The target was a Toprim domain-containing protein from Candidatus Altarchaeota: MGAMKDKQDILEEFLESLDCPIIVEGRRDAEALMKLDVDEGDIVVLNKGQSLLETVEALQDCSEVIILTDMDRAGKVLRKKLLKMMGAYGIHEKRRPRELFSQLRLSHVEGL

The starting design was a 63-residue minibinder: MSEKEESIARAAIIAIGVAIKHKELSWEEKEKALKEYAEEKKLSLGLYFHANRALKALKKLAQ

Co-folded model of the target and the binder:
């Protein structure tokens, strides 16, 4: 935590940064974001009967996507897989929201 | 025009169409109508995202 920001300021900046599709791992992550007034239409939940590639293909109309998979090793591996697939479709990661989320020192979006 | 720019333009047309067709509905109800349209027409996640954002932009302009 920087000396100029507390957790509330980080959370506010995080929420303000959510301006493209947001990939999350599970429904409980999506529910946590929606309780904070994130539009359901902005949230993409993995593993809803589609492969990772199918999900990325469905997002190929977007220039940027936010990746909020879990902050643990498995979640970081998943992020690397998504980034590789996104590259094939010219989809770039908007990194700032994940960077802000990491400053909250939570392991997953559900903990918001 | 790139494929992504074409999709954004198409999404705007969809959002405008929903807003006009459902002009008497609340904005929440228009958003639900857009979601139902997206499911019925099997719009991609990306196209739905753009249309939903365009509808929110129309809401903001109307205020």
């Amino acid at each position: 935590m920087g000396a100029m920001k507390d957790k509330q300021d980080i959370l506010e900046e995080f929420l303000e940064s959510l301006d493209c599709p947001i990939i999350v791992e599970g429904r409980r992550d999506a529910e946590a974001l929606m309780k904070l007034d994130v539009d359901e239409g902005d949230i993409v939940v993995l593993n809803k009967g589609q492969s990772l590639l199918e999900t990325v293909e469905a997002l190929q109309d977007c220039s940027e996507v936010i990746i909020l998979t879990d902050m643990d090793r498995a979640g970081k591996v998943l992020r690397k897989k998504l980034l590789k697939m996104m590259g094939a479709y010219g989809i770039h990661e908007k990194r700032r929201p994940r960077e802000l989320f990491s400053q909250l020192r939570l392991s997953h979006v559900e903990g918001l | 025009m790139s494929e992504k720019e074409e999709s954004i333009a198409r999404a705007a047309i969809i959002a405008i169409g929903v807003a006009i067709k459902h002009k008497e509905l609340s904005w929440e109800e228009k958003e639900k109508a857009l979601k139902e349209y997206a499911e019925e027409k099997k719009l991609s996640l990306g196209l739905y995202f753009h249309a939903n954002r365009a509808l929110k932009a129309l809401k903001k302009l109307a205020q």

The site on the target combined acidic residues (Asp19, Asp39, Glu40, Asp42 and Asp61) with nonpolar ones such as Pro21, Val44, Ala58 and Leu59. The binder met it mainly with its third helix, with further contacts from the first two helices and a loop. All structures here, and all verdicts on whether a mutation helped or hurt binding, were computed rather than measured. Each candidate was built on the best design so far, called the working design, and compared with it.

The first candidate carried two mutations in the binder's third helix, Leu45 to Phe and Leu47 to Tyr. Leu45 had rested against the target's Ala58 and Leu59, with a backbone hydrogen bond to Ala58, while Leu47 only grazed Asp61. The pair was predicted to boost binding, and this became the working design. Phe45 gave up Ala58 but spread across the target's Pro21, Gly41, Asp42, Ile43, Val44 and Leu59. Tyr47 stayed peripheral, though this candidate alone could not separate the two effects.

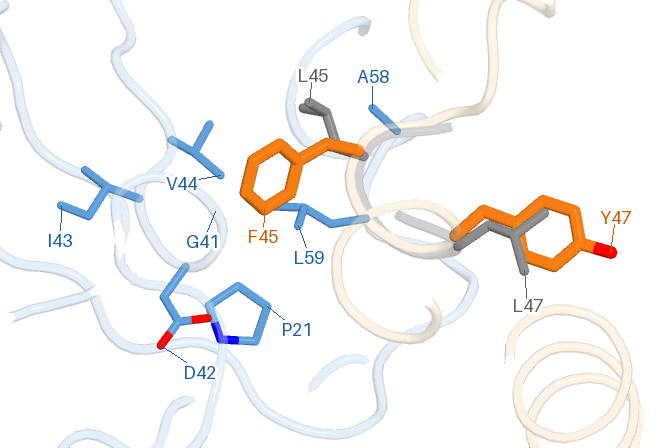
Leu45 to Phe and Leu47 to Tyr, with old side chains gray, new ones orange, and target residues, including Pro21, Val44 and Leu59, blue. Each close-up shows one of several predicted models, with close polar atoms joined by dashes; the description keeps to bonds found in a majority of the models.

Next came Ser7 to Lys in the first helix and Phe49 to Tyr in the third. Ser7 had hydrogen-bonded to the target's Asp61, and Phe49 had lain against Cys20, Pro21 and Asp42. The candidate ranked far lower, even though Lys7 formed a salt bridge with Asp61 and Tyr49 bonded to the target's Asp19 backbone. Accommodating them may have disturbed their neighbors: binder Lys4 lost its bond to target Tyr89, and binder Arg53 lost touch with Asp19.

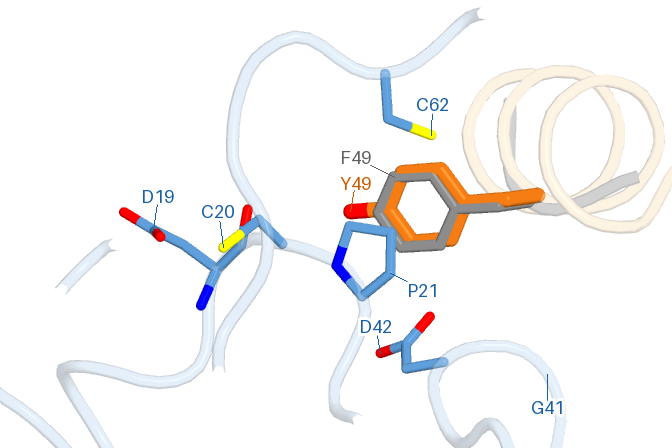
Phe49 to Tyr beside the target's Asp19, Cys20, Pro21 and Asp42.

Phe49 to Tyr was then paired with Arg53 to Glu, a helical turn away. Arg53 had touched the target's Asp19 and formed a salt bridge with Asp42. By the model, this candidate was much less likely to bind, and it could not be reliably placed on the target. A glutamate facing those aspartates would plausibly be repelled, though the tyrosine may also have contributed.

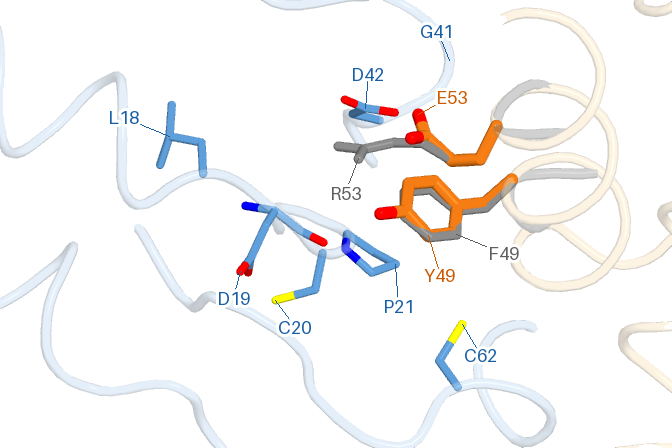
Phe49 to Tyr and Arg53 to Glu, laid onto the earlier design's pose near target Asp19, Pro21 and Asp42.

Another candidate combined Lys4 to Leu with Tyr48 to His. From the first helix, Lys4 had hydrogen-bonded to the target backbone at Cys62, Tyr89 and Gly90; from the third, Tyr48 had covered Gly41. Predicted binding diminished sharply, and no dependable arrangement emerged. Leucine's side chain cannot donate hydrogen bonds and histidine offers a smaller ring, so either could have been responsible.

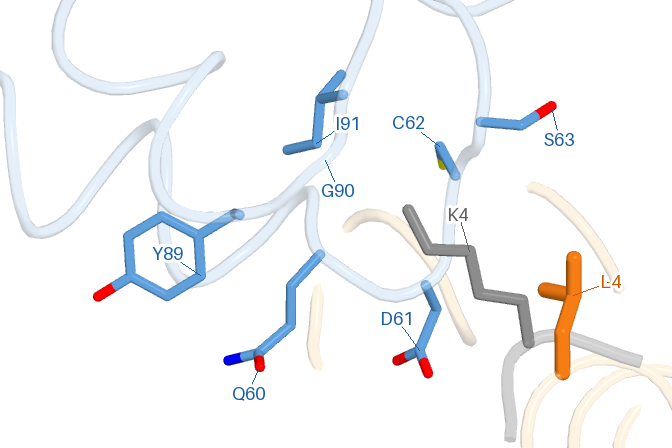
Lys4 to Leu near the target's Cys62, Tyr89 and Gly90.

Ser7 to Ala and Phe45 to Glu changed the binder's hydroxyl at target Asp61 and its ring over Pro21, Val44 and Leu59. The result ranked lower. Ala7 still touched Asp61 without the hydrogen bond, and Glu45 reached only the target's Ala58. A charge seemed a poor match for that largely nonpolar patch, although the lost hydroxyl could also have mattered.

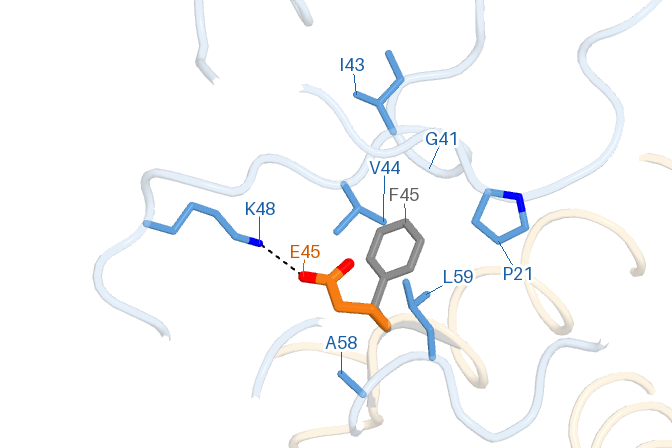
Phe45 to Glu with target Pro21, Val44, Ala58 and Leu59.

Phe45 to Leu, on its own, put the original residue back on that patch while keeping the binder's Tyr47. It was predicted to diminish binding. Leucine recovered the backbone bond to the target's Ala58 and kept Val44 and Leu59, but fell short of Pro21 and Gly41 through Ile43. This isolated a benefit of phenylalanine, probably its broader coverage.

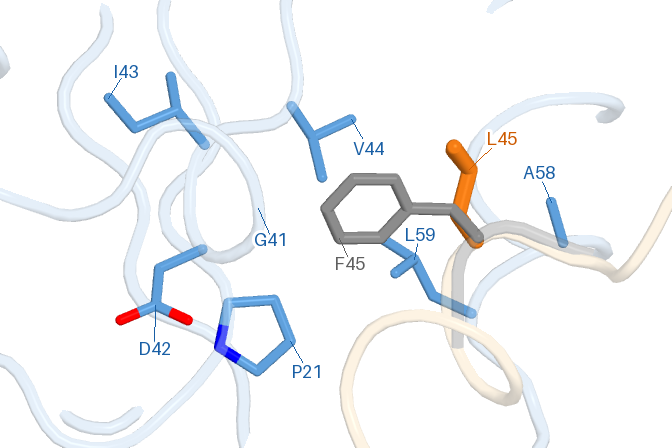
Phe45 to Leu among the target's Pro21, Ile43, Val44 and Ala58.

The same Phe45 to Leu mutation was also tried with Ala12 to Val, at a first-helix position that had no consistent contact with the target. This candidate ranked below the working design. Val12 stayed out of the interface and Leu45 sat as before, while the binder's Tyr47 settled against target Asp61. The missing ring was likely enough to explain the drop.

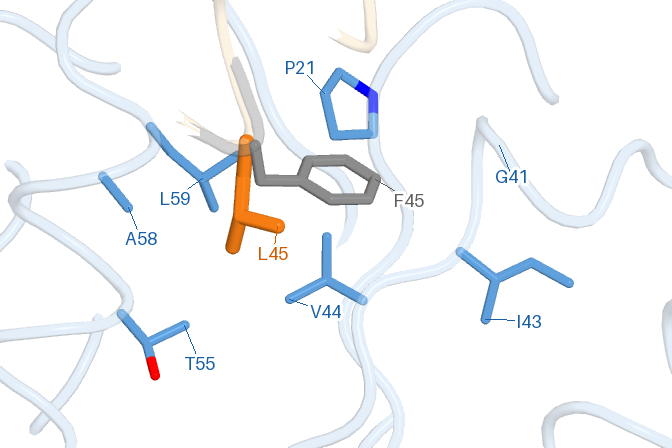
Phe45 to Leu with target Val44, Thr55, Ala58 and Leu59.

Farther along the third helix, Lys56 to Met replaced a side chain that had lain against the target's Asp39 and formed a salt bridge with it. The model judged binding far less likely. Methionine merely brushed Asp39. Since it is similar in length to lysine but neutral, the charge appeared to be what counted.

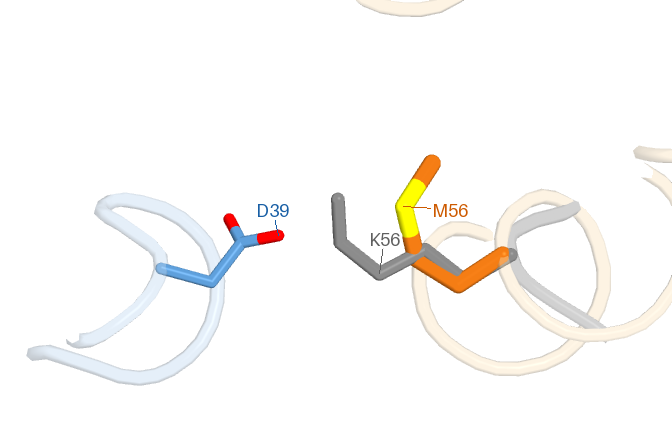
Lys56 to Met opposite the target's Asp39.

Lys4 to Thr shortened the binder residue that had run past target Asp61 to bond with the backbone of Cys62, Tyr89 and Gly90. It ranked lower. Thr4 made only faint contact with Asp61, Cys62 and Ser63, presumably because its hydroxyl could not reach as far as lysine's amino group.

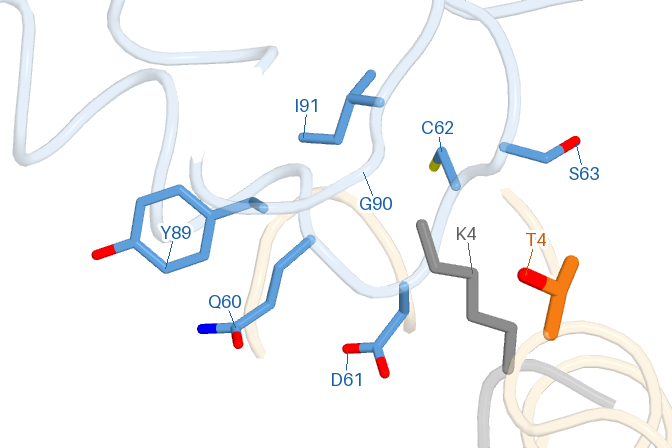
Lys4 to Thr near target Asp61, Cys62, Ser63 and Tyr89.

Lys56 to Asn put a neutral, polar side chain in place of the salt bridge to target Asp39. Predicted binding fell steeply. Asn56 did hydrogen-bond to Asp39, but that was apparently no substitute for a positive charge, in keeping with the methionine result.

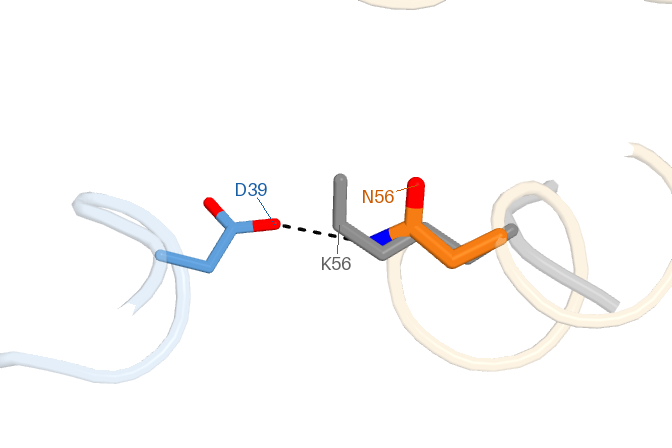
Lys56 to Asn beside the target's Asp39.

Lys4 to Asn offered a different hydrogen-bond donor to the target backbone around Cys62 and Tyr89. By the model, it was less likely to bind. Asn4 only skimmed the target's Asp61, Cys62 and Ser63, and closer contact between binder Tyr47 and Asp61 did not compensate. Like threonine, it probably lacked the necessary reach, charge or both.

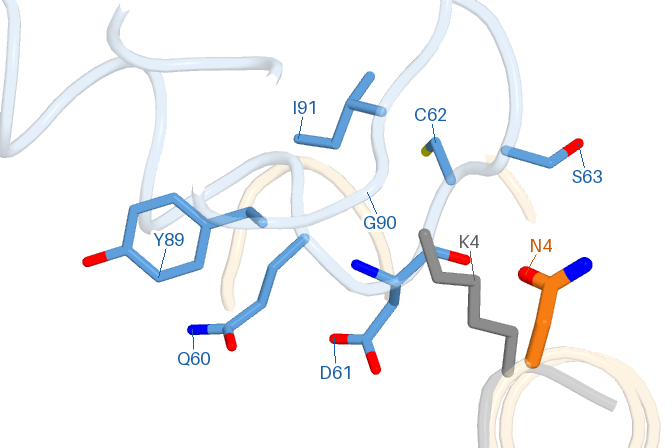
Lys4 to Asn with the target's Asp61, Cys62, Tyr89 and Gly90.

Phe45 to Lys and Lys56 to Met together altered the binder's contacts with the nonpolar patch and with target Asp39. The candidate ranked lower. Lys45 lay along the target's Val44 and Leu59 and bonded to the Ile43 backbone, while Met56 hardly met Asp39. The drop was smaller than for Lys56 to Met alone, perhaps because the new lysine restored positive charge near an acidic surface, but the contacts did not settle this.

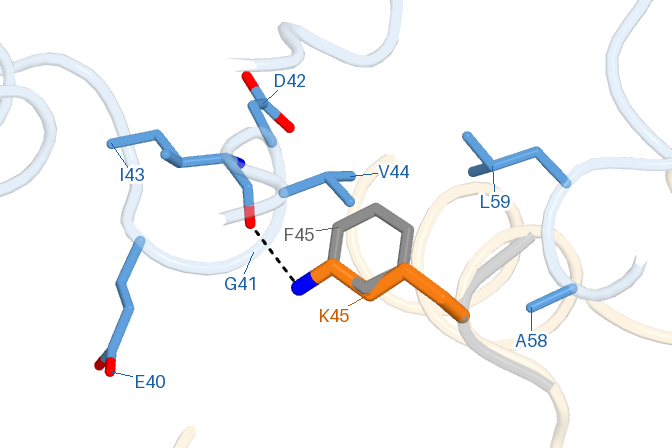
Phe45 to Lys near target Ile43, Val44 and Leu59.

Ser44 to Glu, in the loop before the third helix, came with Asn52 to Ala, within that helix. Ser44 had touched the target's Ala58, and Asn52 had hydrogen-bonded to Asp39. The pair was predicted to diminish binding greatly, leaving the binder's position uncertain. Extra negative charge near an acidic site and the loss of the amide were both plausible causes.

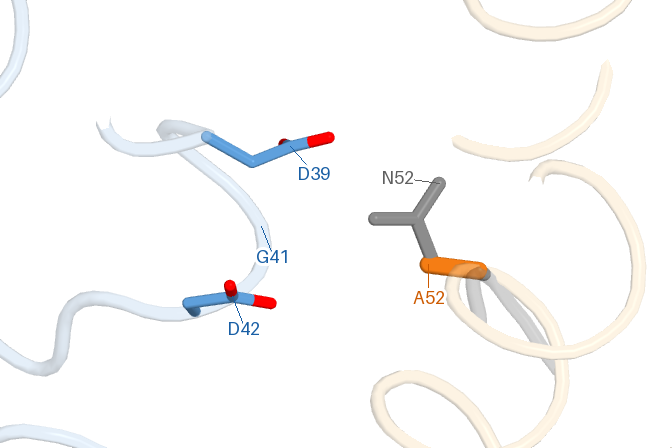
Asn52 to Ala, laid onto the earlier design's pose beside target Asp39, Gly41 and Asp42.

Asn52 to Pro changed only that partner of the target's Asp39. It ranked far lower, with no trustworthy complex to inspect. Proline lacks the backbone hydrogen that helices rely on, so it may have distorted the main binding helix as well as removing the bond.

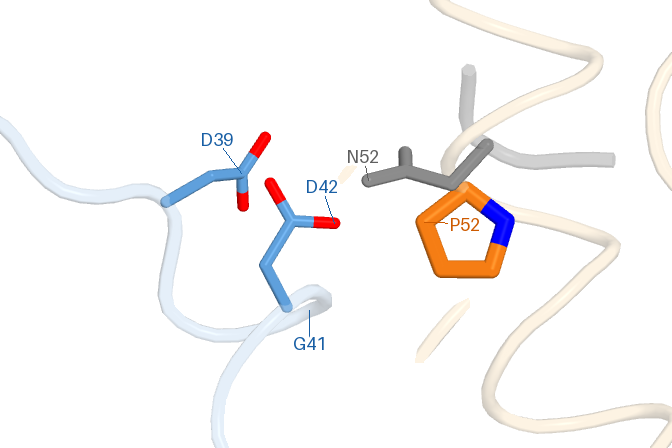
Asn52 to Pro with the target's Asp39, Gly41 and Asp42.

Tyr47 to Met revisited a third-helix residue that had made only glancing contact with target Asp61. The mutation was predicted to boost binding, and it joined Phe45 in the working design. Met47 nestled against Asp61, and the binder's Lys4 gained contact with the target's Ser63. A slim, flexible chain may have fitted this edge better than a rigid ring.

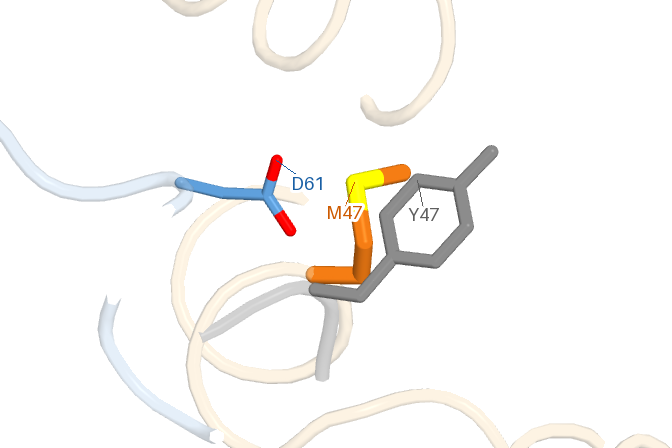
Tyr47 to Met next to the target's Asp61.

On that background came Phe49 to Arg and Asn52 to His. Phe49 had covered the target's Cys20, Pro21 and Asp42, while Asn52 now only brushed Asp39, Gly41 and Asp42. The model found binding much less likely and gave no reliable placement. Losing the ring against Pro21 was a plausible cause, though the histidine's share remained unknown.

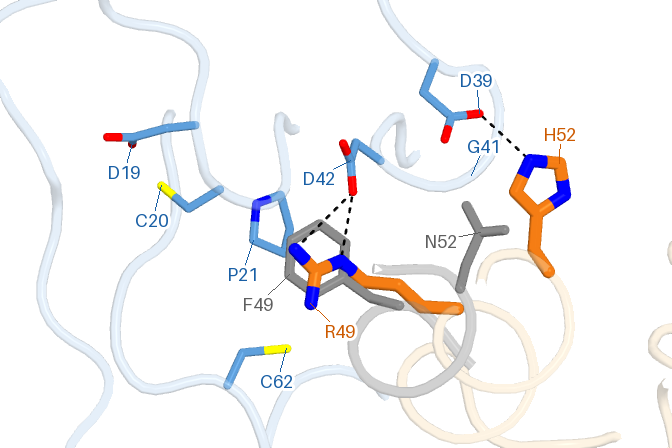
Phe49 to Arg and Asn52 to His near target Cys20, Pro21, Asp39 and Asp42.

His50 to Arg replaced a third-helix residue that had sat against the target's Asp61 and Cys62 and hydrogen-bonded to the Asp61 backbone. It ranked far lower, and its binding geometry was unresolved. Despite a charge complementary to the aspartate, arginine may have been too long to reproduce histidine's close fit.

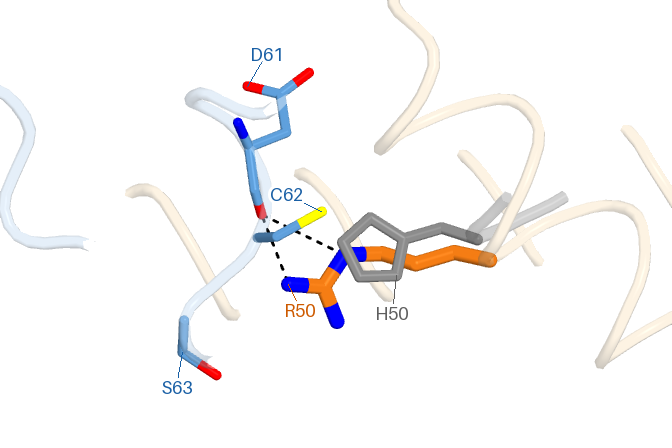
His50 to Arg beside the target's Asp61, Cys62 and Ser63.

Gly46 to Asn added a side chain near the start of the third helix, where the binder's backbone had hydrogen-bonded to that of target Ala58. Predicted binding diminished severely, and the complex could not be modelled with confidence. The chains probably approached too closely there to admit an asparagine.

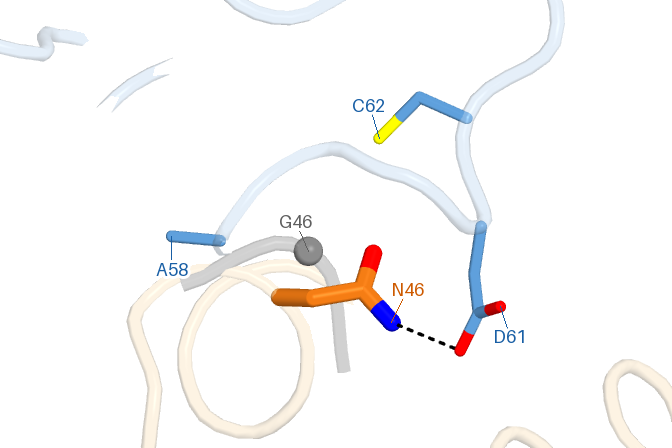
Gly46 to Asn with target Ala58, Asp61 and Cys62.

The best design overall differed from the start by Leu45 to Phe and Leu47 to Met. It ranked far higher than the starting design, and its interface was predicted with confidence.

Its sequence was: MSEKEESIARAAIIAIGVAIKHKELSWEEKEKALKEYAEEKKLSFGMYFHANRALKALKKLAQ

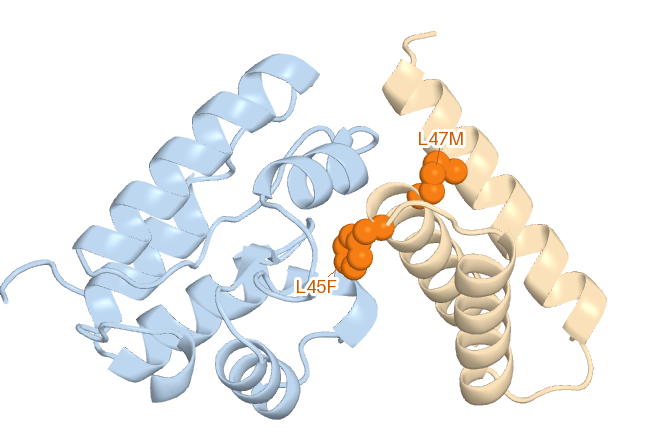
The whole final complex, with the target pale blue, the binder pale orange, and side chains that differ from the start as orange spheres.

For this target, the predictions favored a binder whose third helix carried most of the interface. They preferred a broad nonpolar ring at binder position 45, over the target's Pro21, Val44 and Leu59, and methionine rather than tyrosine at 47, against Asp61. They also favored keeping the binder's tiny Gly46 beside target Ala58 and its compact His50 at the Asp61 backbone. Binder Phe49, over target Pro21, and Arg53, paired with Asp42, looked worth keeping too, although neither was changed alone.

Around that core, the model favored long, positive side chains: binder Lys56 for the target's Asp39, and Lys4 for the backbone near Cys62 and Tyr89. The things to avoid were neutral replacements for those lysines, proline within the binding helix, extra bulk at 46 or 50 and, judging from paired mutations, new acidic residues facing this already acidic site.